The target is a MutT/nudix family protein from Symbiobacterium thermophilum: MTPPDEPALRETRIGAYGICICDDRILVVRKAKGPYKGLYDLPGGGVEFGESPTETVAREFLEEAGVAVEVKELVGSFSLVSVFPADSGTHLVELHHLGFLYRVNLAAPAPIKEDPDGRDSLGSVWLPLRDASPDKLSPLAREGLQCISSQGSGISLRRRAQ

The starting binder is a nanobody (VHH): QVQLVESGGGLVQAGGSLRLSCAASESILNFFMLGWFRQAPGPEREFVATIMWSGGSTYYRNSVKGRFTISRDNAKNTVYLQMNNMKPEDTAVYYCAAFRPVFRGENGKLSYWGQGTQVTVSS

Co-folded model of the target and the binder:
Amino acid sequence: MTPPDEPALRETRIGAYGICICDDRILVVRKAKGPYKGLYDLPGGGVEFGESPTETVAREFLEEAGVAVEVKELVGSFSLVSVFPADSGTHLVELHHLGFLYRVNLAAPAPIKEDPDGRDSLGSVWLPLRDASPDKLSPLAREGLQCISSQGSGISLRRRAQ
Amino acid sequence: QVQLVESGGGLVQAGGSLRLSCAASESILNFFMLGWFRQAPGPEREFVATIMWSGGSTYYRNSVKGRFTISRDNAKNTVYLQMNNMKPEDTAVYYCAAFRPVFRGENGKLSYWGQGTQVTVSS
């Protein structure tokens, strides 16, 4: 017997995210909502109408972490499909999350915004890389760290940990 | 290859209880969501309860809230569904499922499903 299909509403979203590493720490945000609630995610979010992806990343770092950044090289694009319960709990959502991942630097030394914003974030934190275990990270944060740590020779973001 | 094996189904009187188990062939921490789904006679499968990796957050179909409880035992790679105060409308084949995100170009499946276990609630 073949497995039955789950009923899910399909959505597509386009986003842009940044990897900011300083002094062996990565700047991450704690998710307040969604399937990855309570996990660390990369700062970033949906591309708004009329924005370039680099403008999205800069805006989201300011909103979520309270810091101005210099957006550097594109590390890659991502195409991620996941299934999770809608916030209402009445149905499943099958989300196709497309987007861009950039390396970013702080524009200047600055304290980060650590307080919850009352919306999608429980605040930002400089997470020591030694403490960045996979079970604490969103899929995108996990993949982004693996990509950077294993790609001293310029490899695609799409590589997975071996 | 990921394998999910359900057990604990059977016949129960209305008002009774059953506990379903789902044993996974690998660590359940490799998945972002595990859950129980059911299919009554008819075309539609519906979700019953899910448990998320992140903090073990749980979600329930409204018709089972307060009666059903999903839980997990990470050491045994097992997910449970405790079904109390059962009703005839709970009669269905119950499936365990596990979900993980799939990146483009990755060899893997979005979902893995068990073979199902019959639950019948007599009135």

The starting site centres on the target strand from Ser79 to Pro85. In the binder's CDR3, Val102 and Arg104 form backbone hydrogen bonds with this strand, while Phe103 lies against target Phe78, Leu80, Pro139 and Glu143. CDR1 and CDR2 reach the target loop around Tyr36, and the framework covers target Gly89 to Leu92. Residues are numbered sequentially along each chain, not by an antibody scheme. All structures and outcomes here are computed, not measured.

Design 1 applies M33Y+W53H+F99L+F103H, and the starting nanobody is predicted to remain by far the better binder. The original residues touch the central strand and the target helices around Asp135 and Pro139. The variant has no reliable pose, so contacts cannot identify the costly replacement.

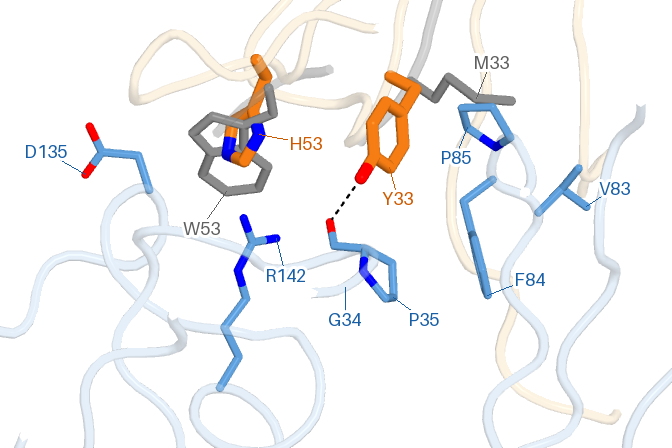
M33Y+W53H near target Val83, Pro85, Asp135 and Arg142, with old side chains gray, new ones orange and target residues blue. Here and below, any dashes link polar atoms that lie close in one sampled model; the text goes by what most predictions agree on, which may be fewer bonds.

Design 2, Y59F+R100L+F103I+L110I, shows a loss in predicted affinity. Binder Ile103 keeps only target Leu80 from the patch that phenylalanine covers, and Ile110 no longer reaches target Glu94. Binder positions 59 and 100 keep their contacts, which suggests that reduced CDR3 packing is the cost.

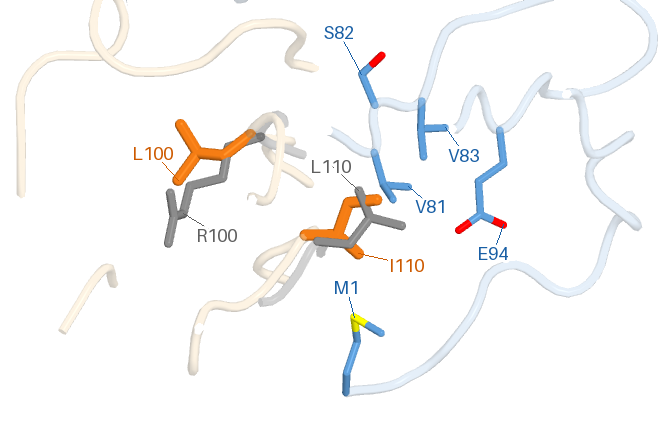
L110I+R100L beside target Val81, Ser82, Val83 and Glu94.

For design 3, F32S+F99D+V102S+F103S, the computed verdict is strongly detrimental. Small polar or charged side chains replace hydrophobic ones at positions facing target Tyr36, Val83, Val81 and Leu80. Less buried nonpolar surface is a plausible cause, although no dependable pose is available to confirm it.

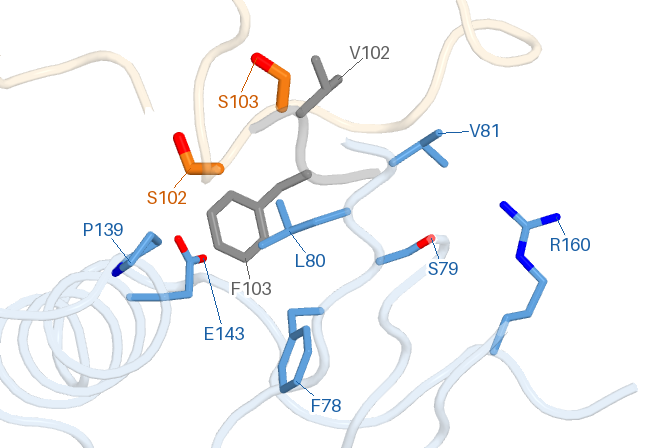
F103S+V102S near target Phe78, Leu80, Val81 and Pro139.

With design 4, F103Y+L110Q, binding is expected to fall far below the running best. Both replacements add polar groups where the binder meets largely nonpolar target residues, Leu80 and Pro139 for the first and Val81 and Val83 for the second. Burying those groups may be costly, but the variant cannot be placed with confidence.

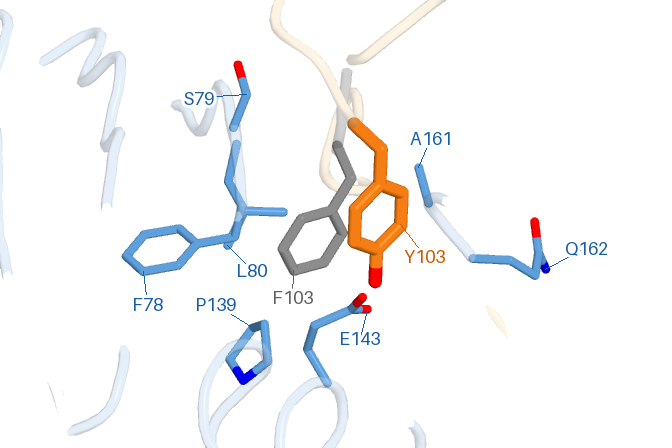
F103Y near target Phe78, Leu80, Pro139 and Glu143.

Owing to F31N+S54I+R100N+F103Y in design 5, the modelled complex weakens. Binder Phe31 and Arg100 have little contact to lose, whereas Ser54 hydrogen-bonds to the backbone of target Lys37. F103Y recurs from the previous design and is one suspect, but the uncertain pose leaves the cause open.

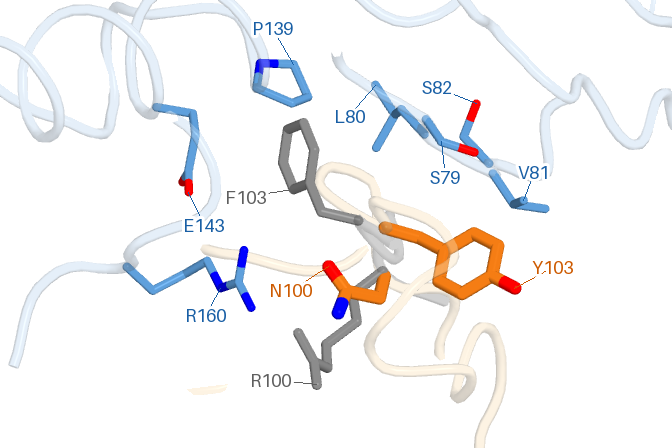
F103Y+R100N, laid onto the earlier design's pose, near target Leu80, Val81 and Glu143.

With L29D+S54I in design 6, predicted binding goes up. Binder Asp29 grazes the oppositely charged target Arg142, where leucine makes no steady contact. Ile54 gives up the hydrogen bond to target Lys37 but stays against target Leu39, a suitable partner for an aliphatic side chain. The pose shifts, bringing binder Phe31 onto target Ser138 and Pro139 and taking binder Phe32 off target Tyr36, so the gain may be partly indirect. Both replacements are carried forward.

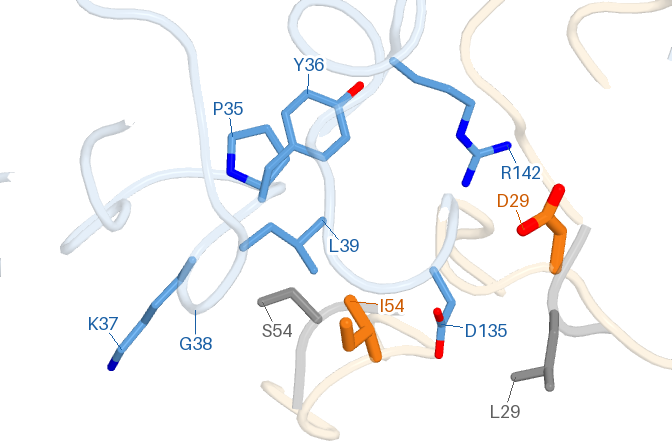
S54I+L29D with target Lys37, Leu39, Asp135 and Arg142.

Design 7 adds F31D+G55N+S57V+V102T and is predicted to outperform the running best. Binder Asp31 trades aromatic packing around target Pro139 for a salt bridge with target Arg142. Asn55 hydrogen-bonds to the target backbone at Pro35 and Lys37, where glycine has no steady contact. Val57 brushes the same loop, and Thr102 preserves the backbone bond to target Val81. The new polar contacts probably contribute, though neither replacement is tested alone. All four join the running best.

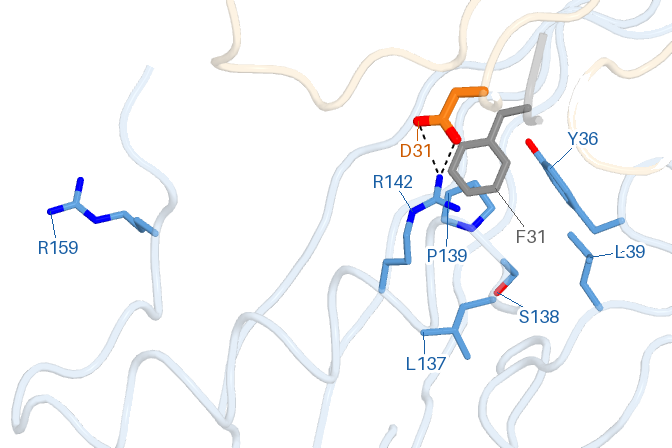
F31D among target Leu39, Ser138, Pro139 and Arg142.

Design 8, D31N+V57S+T102I+F103R, shows a large loss in computed affinity. The neutral binder Asn31 retains only a slight contact with target Arg142. Arg103 gains a salt bridge to target Glu143 and a hydrogen bond to Gln146, but leaves Leu80. These additions apparently fail to repay the lost charge pair and hydrophobic contact.

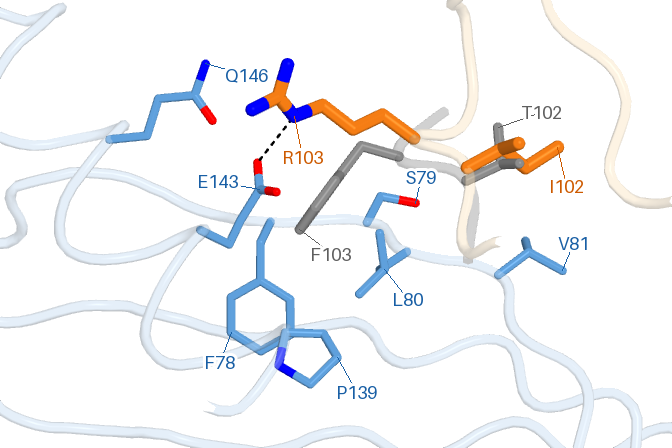
F103R+T102I near target Leu80, Val81, Glu143 and Gln146.

For design 9, M52F+V57P+P101G+F103W, the predicted effect is highly detrimental. Binder Trp103 covers more of the target than phenylalanine does, adding Phe78 and Pro139. However, Gly101 only skims the strand where proline rests on target Leu80, Phe52 loses target Tyr36, and binder Asn55 loses its bond to target Pro35. Glycine may also make CDR3 more flexible and harder to order on binding.

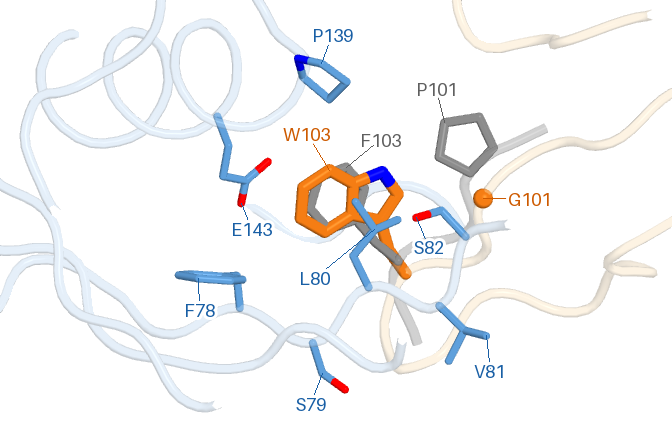
F103W+P101G beside target Phe78, Leu80, Ser82 and Pro139.

Once N30D+I54G+F99E+E106I is introduced in design 10, binding is expected to decrease sharply. Binder position 54 loses the side chain that meets target Leu39 and Asp135, and a charge replaces the ring of Phe99 beside target Val83. Either could hurt, but the variant yields no trustworthy pose.

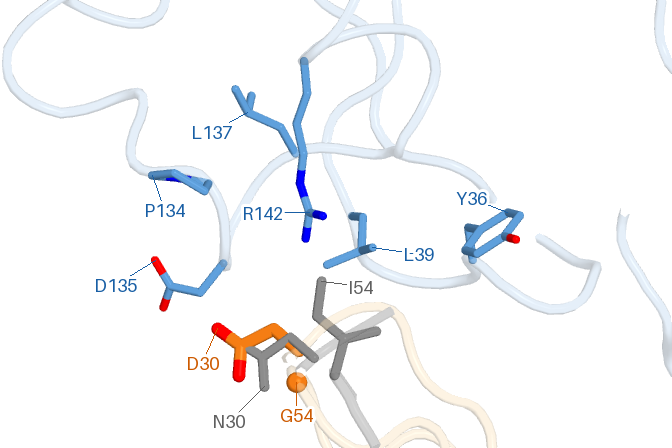
I54G+N30D near target Leu39, Asp135 and Arg142.

Through I54Y+N55Q+Y59F+L110Y in design 11, the predicted complex weakens. Binder Tyr110 extends its packing beyond target Val81 and hydrogen-bonds to Glu94. The longer amide of Gln55, however, rests on target Leu39 and abandons the backbone of Pro35 and Lys37, while binder Met52 loses target Tyr36. A looser hold on this loop may outweigh the additions.

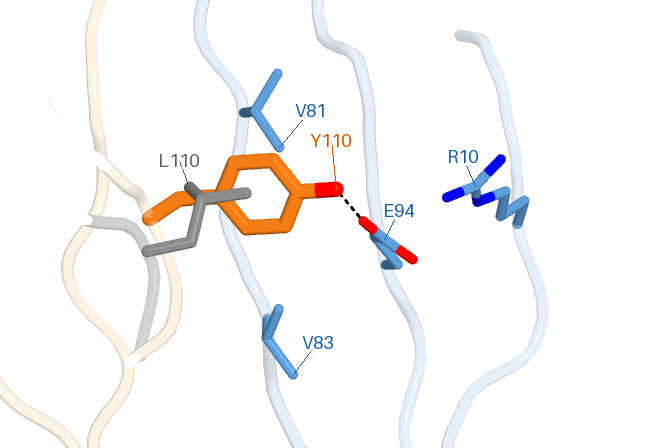
L110Y beside target Val81, Val83 and Glu94.

With Y59T+R100S in design 12, modelled binding stays about level. Binder Thr59 keeps target Pro85 while losing Pro35, and Ser100 touches target Val81 as lightly as arginine does. Neither position appears to need a large side chain here. The running best is unchanged.

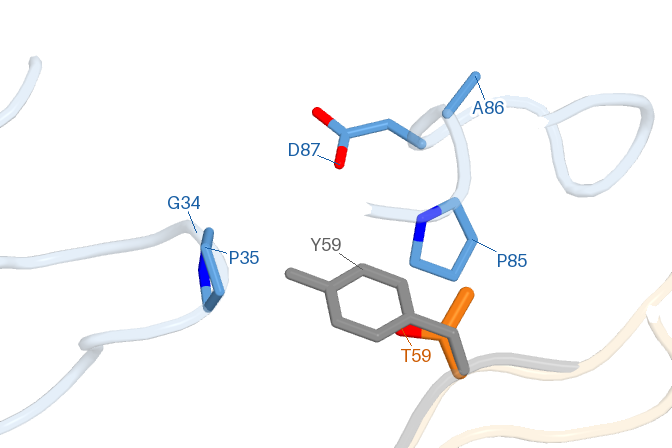
Y59T near target Pro35, Pro85 and Asp87.

Design 13 introduces L34M+G105A and is predicted to outperform the running best. Binder position 34 has no steady target contact before or after. Gly105 only grazes target Gln162, whereas Ala105 pairs its backbone with target Ser79 and sits against Ser79 and His96. Alanine favours a strand conformation more than glycine does, which may explain the gain, although an internal effect of Met34 is not excluded.

The pose also shifts. Binder Phe103 now pairs with target Val81 and Pro101 with target Val83, while Thr102 hydrogen-bonds to target Tyr36 and Ser82. Framework Arg45 gains backbone bonds with target Pro4 and Glu6, and binder Met33 leaves the central strand. Both replacements are carried forward.

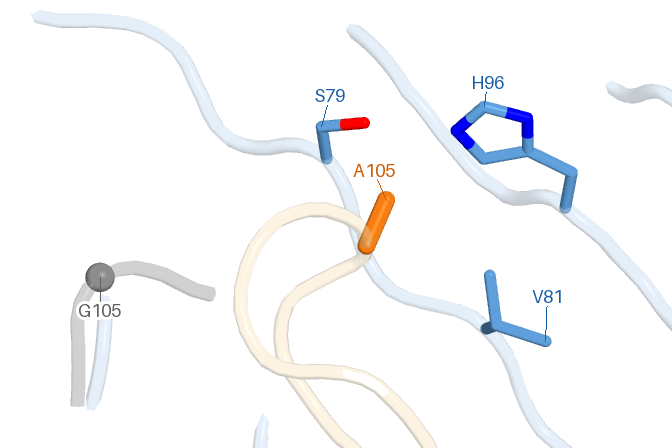
G105A, with the old binder laid onto the new pose, beside target Ser79, Val81 and His96.

Design 14, D31Y+V57I+Y59R+F99L, shows a large loss in predicted affinity. Binder Tyr31 gains packing and hydrogen bonds to the target backbone at Pro134 and Leu137, but cannot form the salt bridge with Arg142. Arg59 pairs with target Asp87, while Leu99 loses touch with the target. Binder Pro101 and Thr102 also lose their bonds to target Val83 and Tyr36, so a displaced CDR3 may compound the missing charge at position 31.

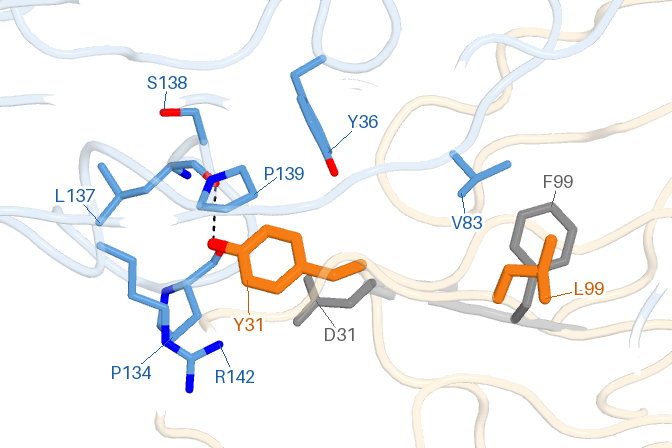
D31Y+F99L with target Val83, Pro134, Leu137 and Arg142.

For design 15, M52Y+V57F, the computed verdict is detrimental. Binder Tyr52 keeps target Pro35 and Tyr36 and adds a hydrogen bond to the Val83 backbone, and Phe57 lies more firmly on target Gly34 and Pro35. These local contacts do not explain the loss. The larger rings may disturb the framework's fit, since binder Glu44 and Phe47 lose contact with target Glu6 and His91, respectively.

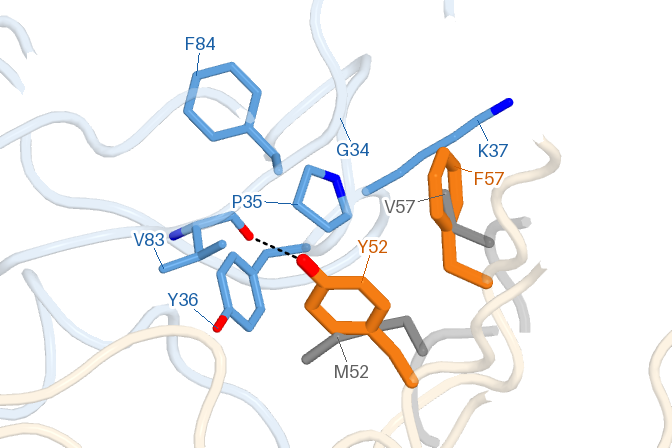
M52Y+V57F near target Gly34, Pro35, Tyr36 and Val83.

With design 16, D31G+N55D, binding is expected to drop far below the running best. Neither new residue holds a steady contact, so the salt bridge to target Arg142 and the bonds to Pro35 and Lys37 disappear together. Aspartate matches asparagine in size but lacks its side-chain hydrogen-bond donor, which the target backbone probably requires.

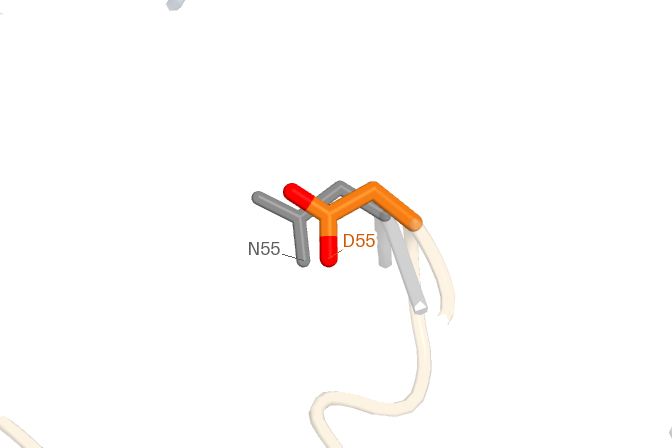
N55D, with the old binder laid onto the new pose and no target residue close enough to draw.

Owing to N55V+P101Y in design 17, the modelled complex weakens greatly. Binder Tyr101 retains the backbone bond to target Val83, but Val55 only brushes target Lys37 and Leu39, and framework Arg45 loses its bond to target Pro4. Loss of the Asn55 hydrogen bonds would fit the glutamine and aspartate variants too, although removing the rigid proline may contribute.

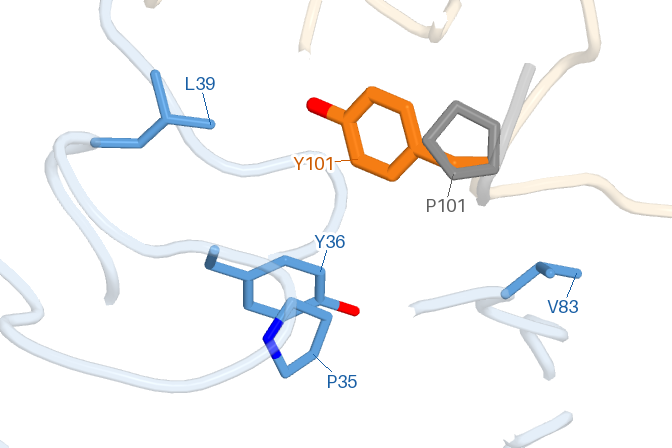
P101Y near target Pro35, Tyr36, Leu39 and Val83.

The best design overall is design 13, which carries L29D+F31D+L34M+S54I+G55N+S57V+V102T+G105A. Its interface is modelled with confidence, and it is predicted to bind far better than the starting nanobody.

Its sequence is: QVQLVESGGGLVQAGGSLRLSCAASESIDNDFMMGWFRQAPGPEREFVATIMWINGVTYYRNSVKGRFTISRDNAKNTVYLQMNNMKPEDTAVYYCAAFRPTFRAENGKLSYWGQGTQVTVSS

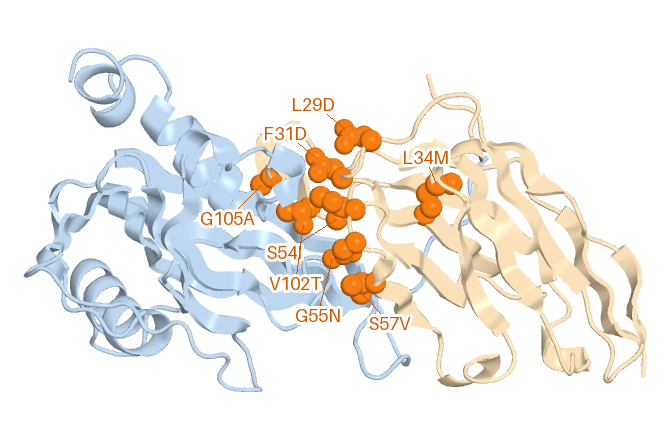
The whole final complex, with the target pale blue, the binder pale orange and side chains that differ from the start as orange spheres.

The predictions favour a binder whose CDR3 pairs with the target strand from Ser79 to Val83, using proline at 101, phenylalanine at 103 and a small alanine at 105. Between them, the binder's polar Thr102 bonds to target Tyr36 and Ser82, and its Arg104 pairs with target Glu143. Outside CDR3, they favour an acid at binder position 31 opposite target Arg142, a short amide at 55 for the backbone of target Pro35 and Lys37, and nonaromatic hydrophobic side chains at 52 and 54 against target Tyr36 and Leu39. The framework also contributes, with Arg45 and Arg61 meeting the target's acidic Asp5 and Glu6, and Phe47 covering target His91 and Leu92.

Binder positions 59 and 100 tolerate smaller polar residues in the pose tested. The predictions disfavour removing the charge at 31, changing the length or donor group of Asn55, and replacing Phe99, Pro101, Phe103 or Leu110, although all of these inferences rest on combined replacements. They also argue against bulkier side chains that add local contacts at the expense of established ones elsewhere.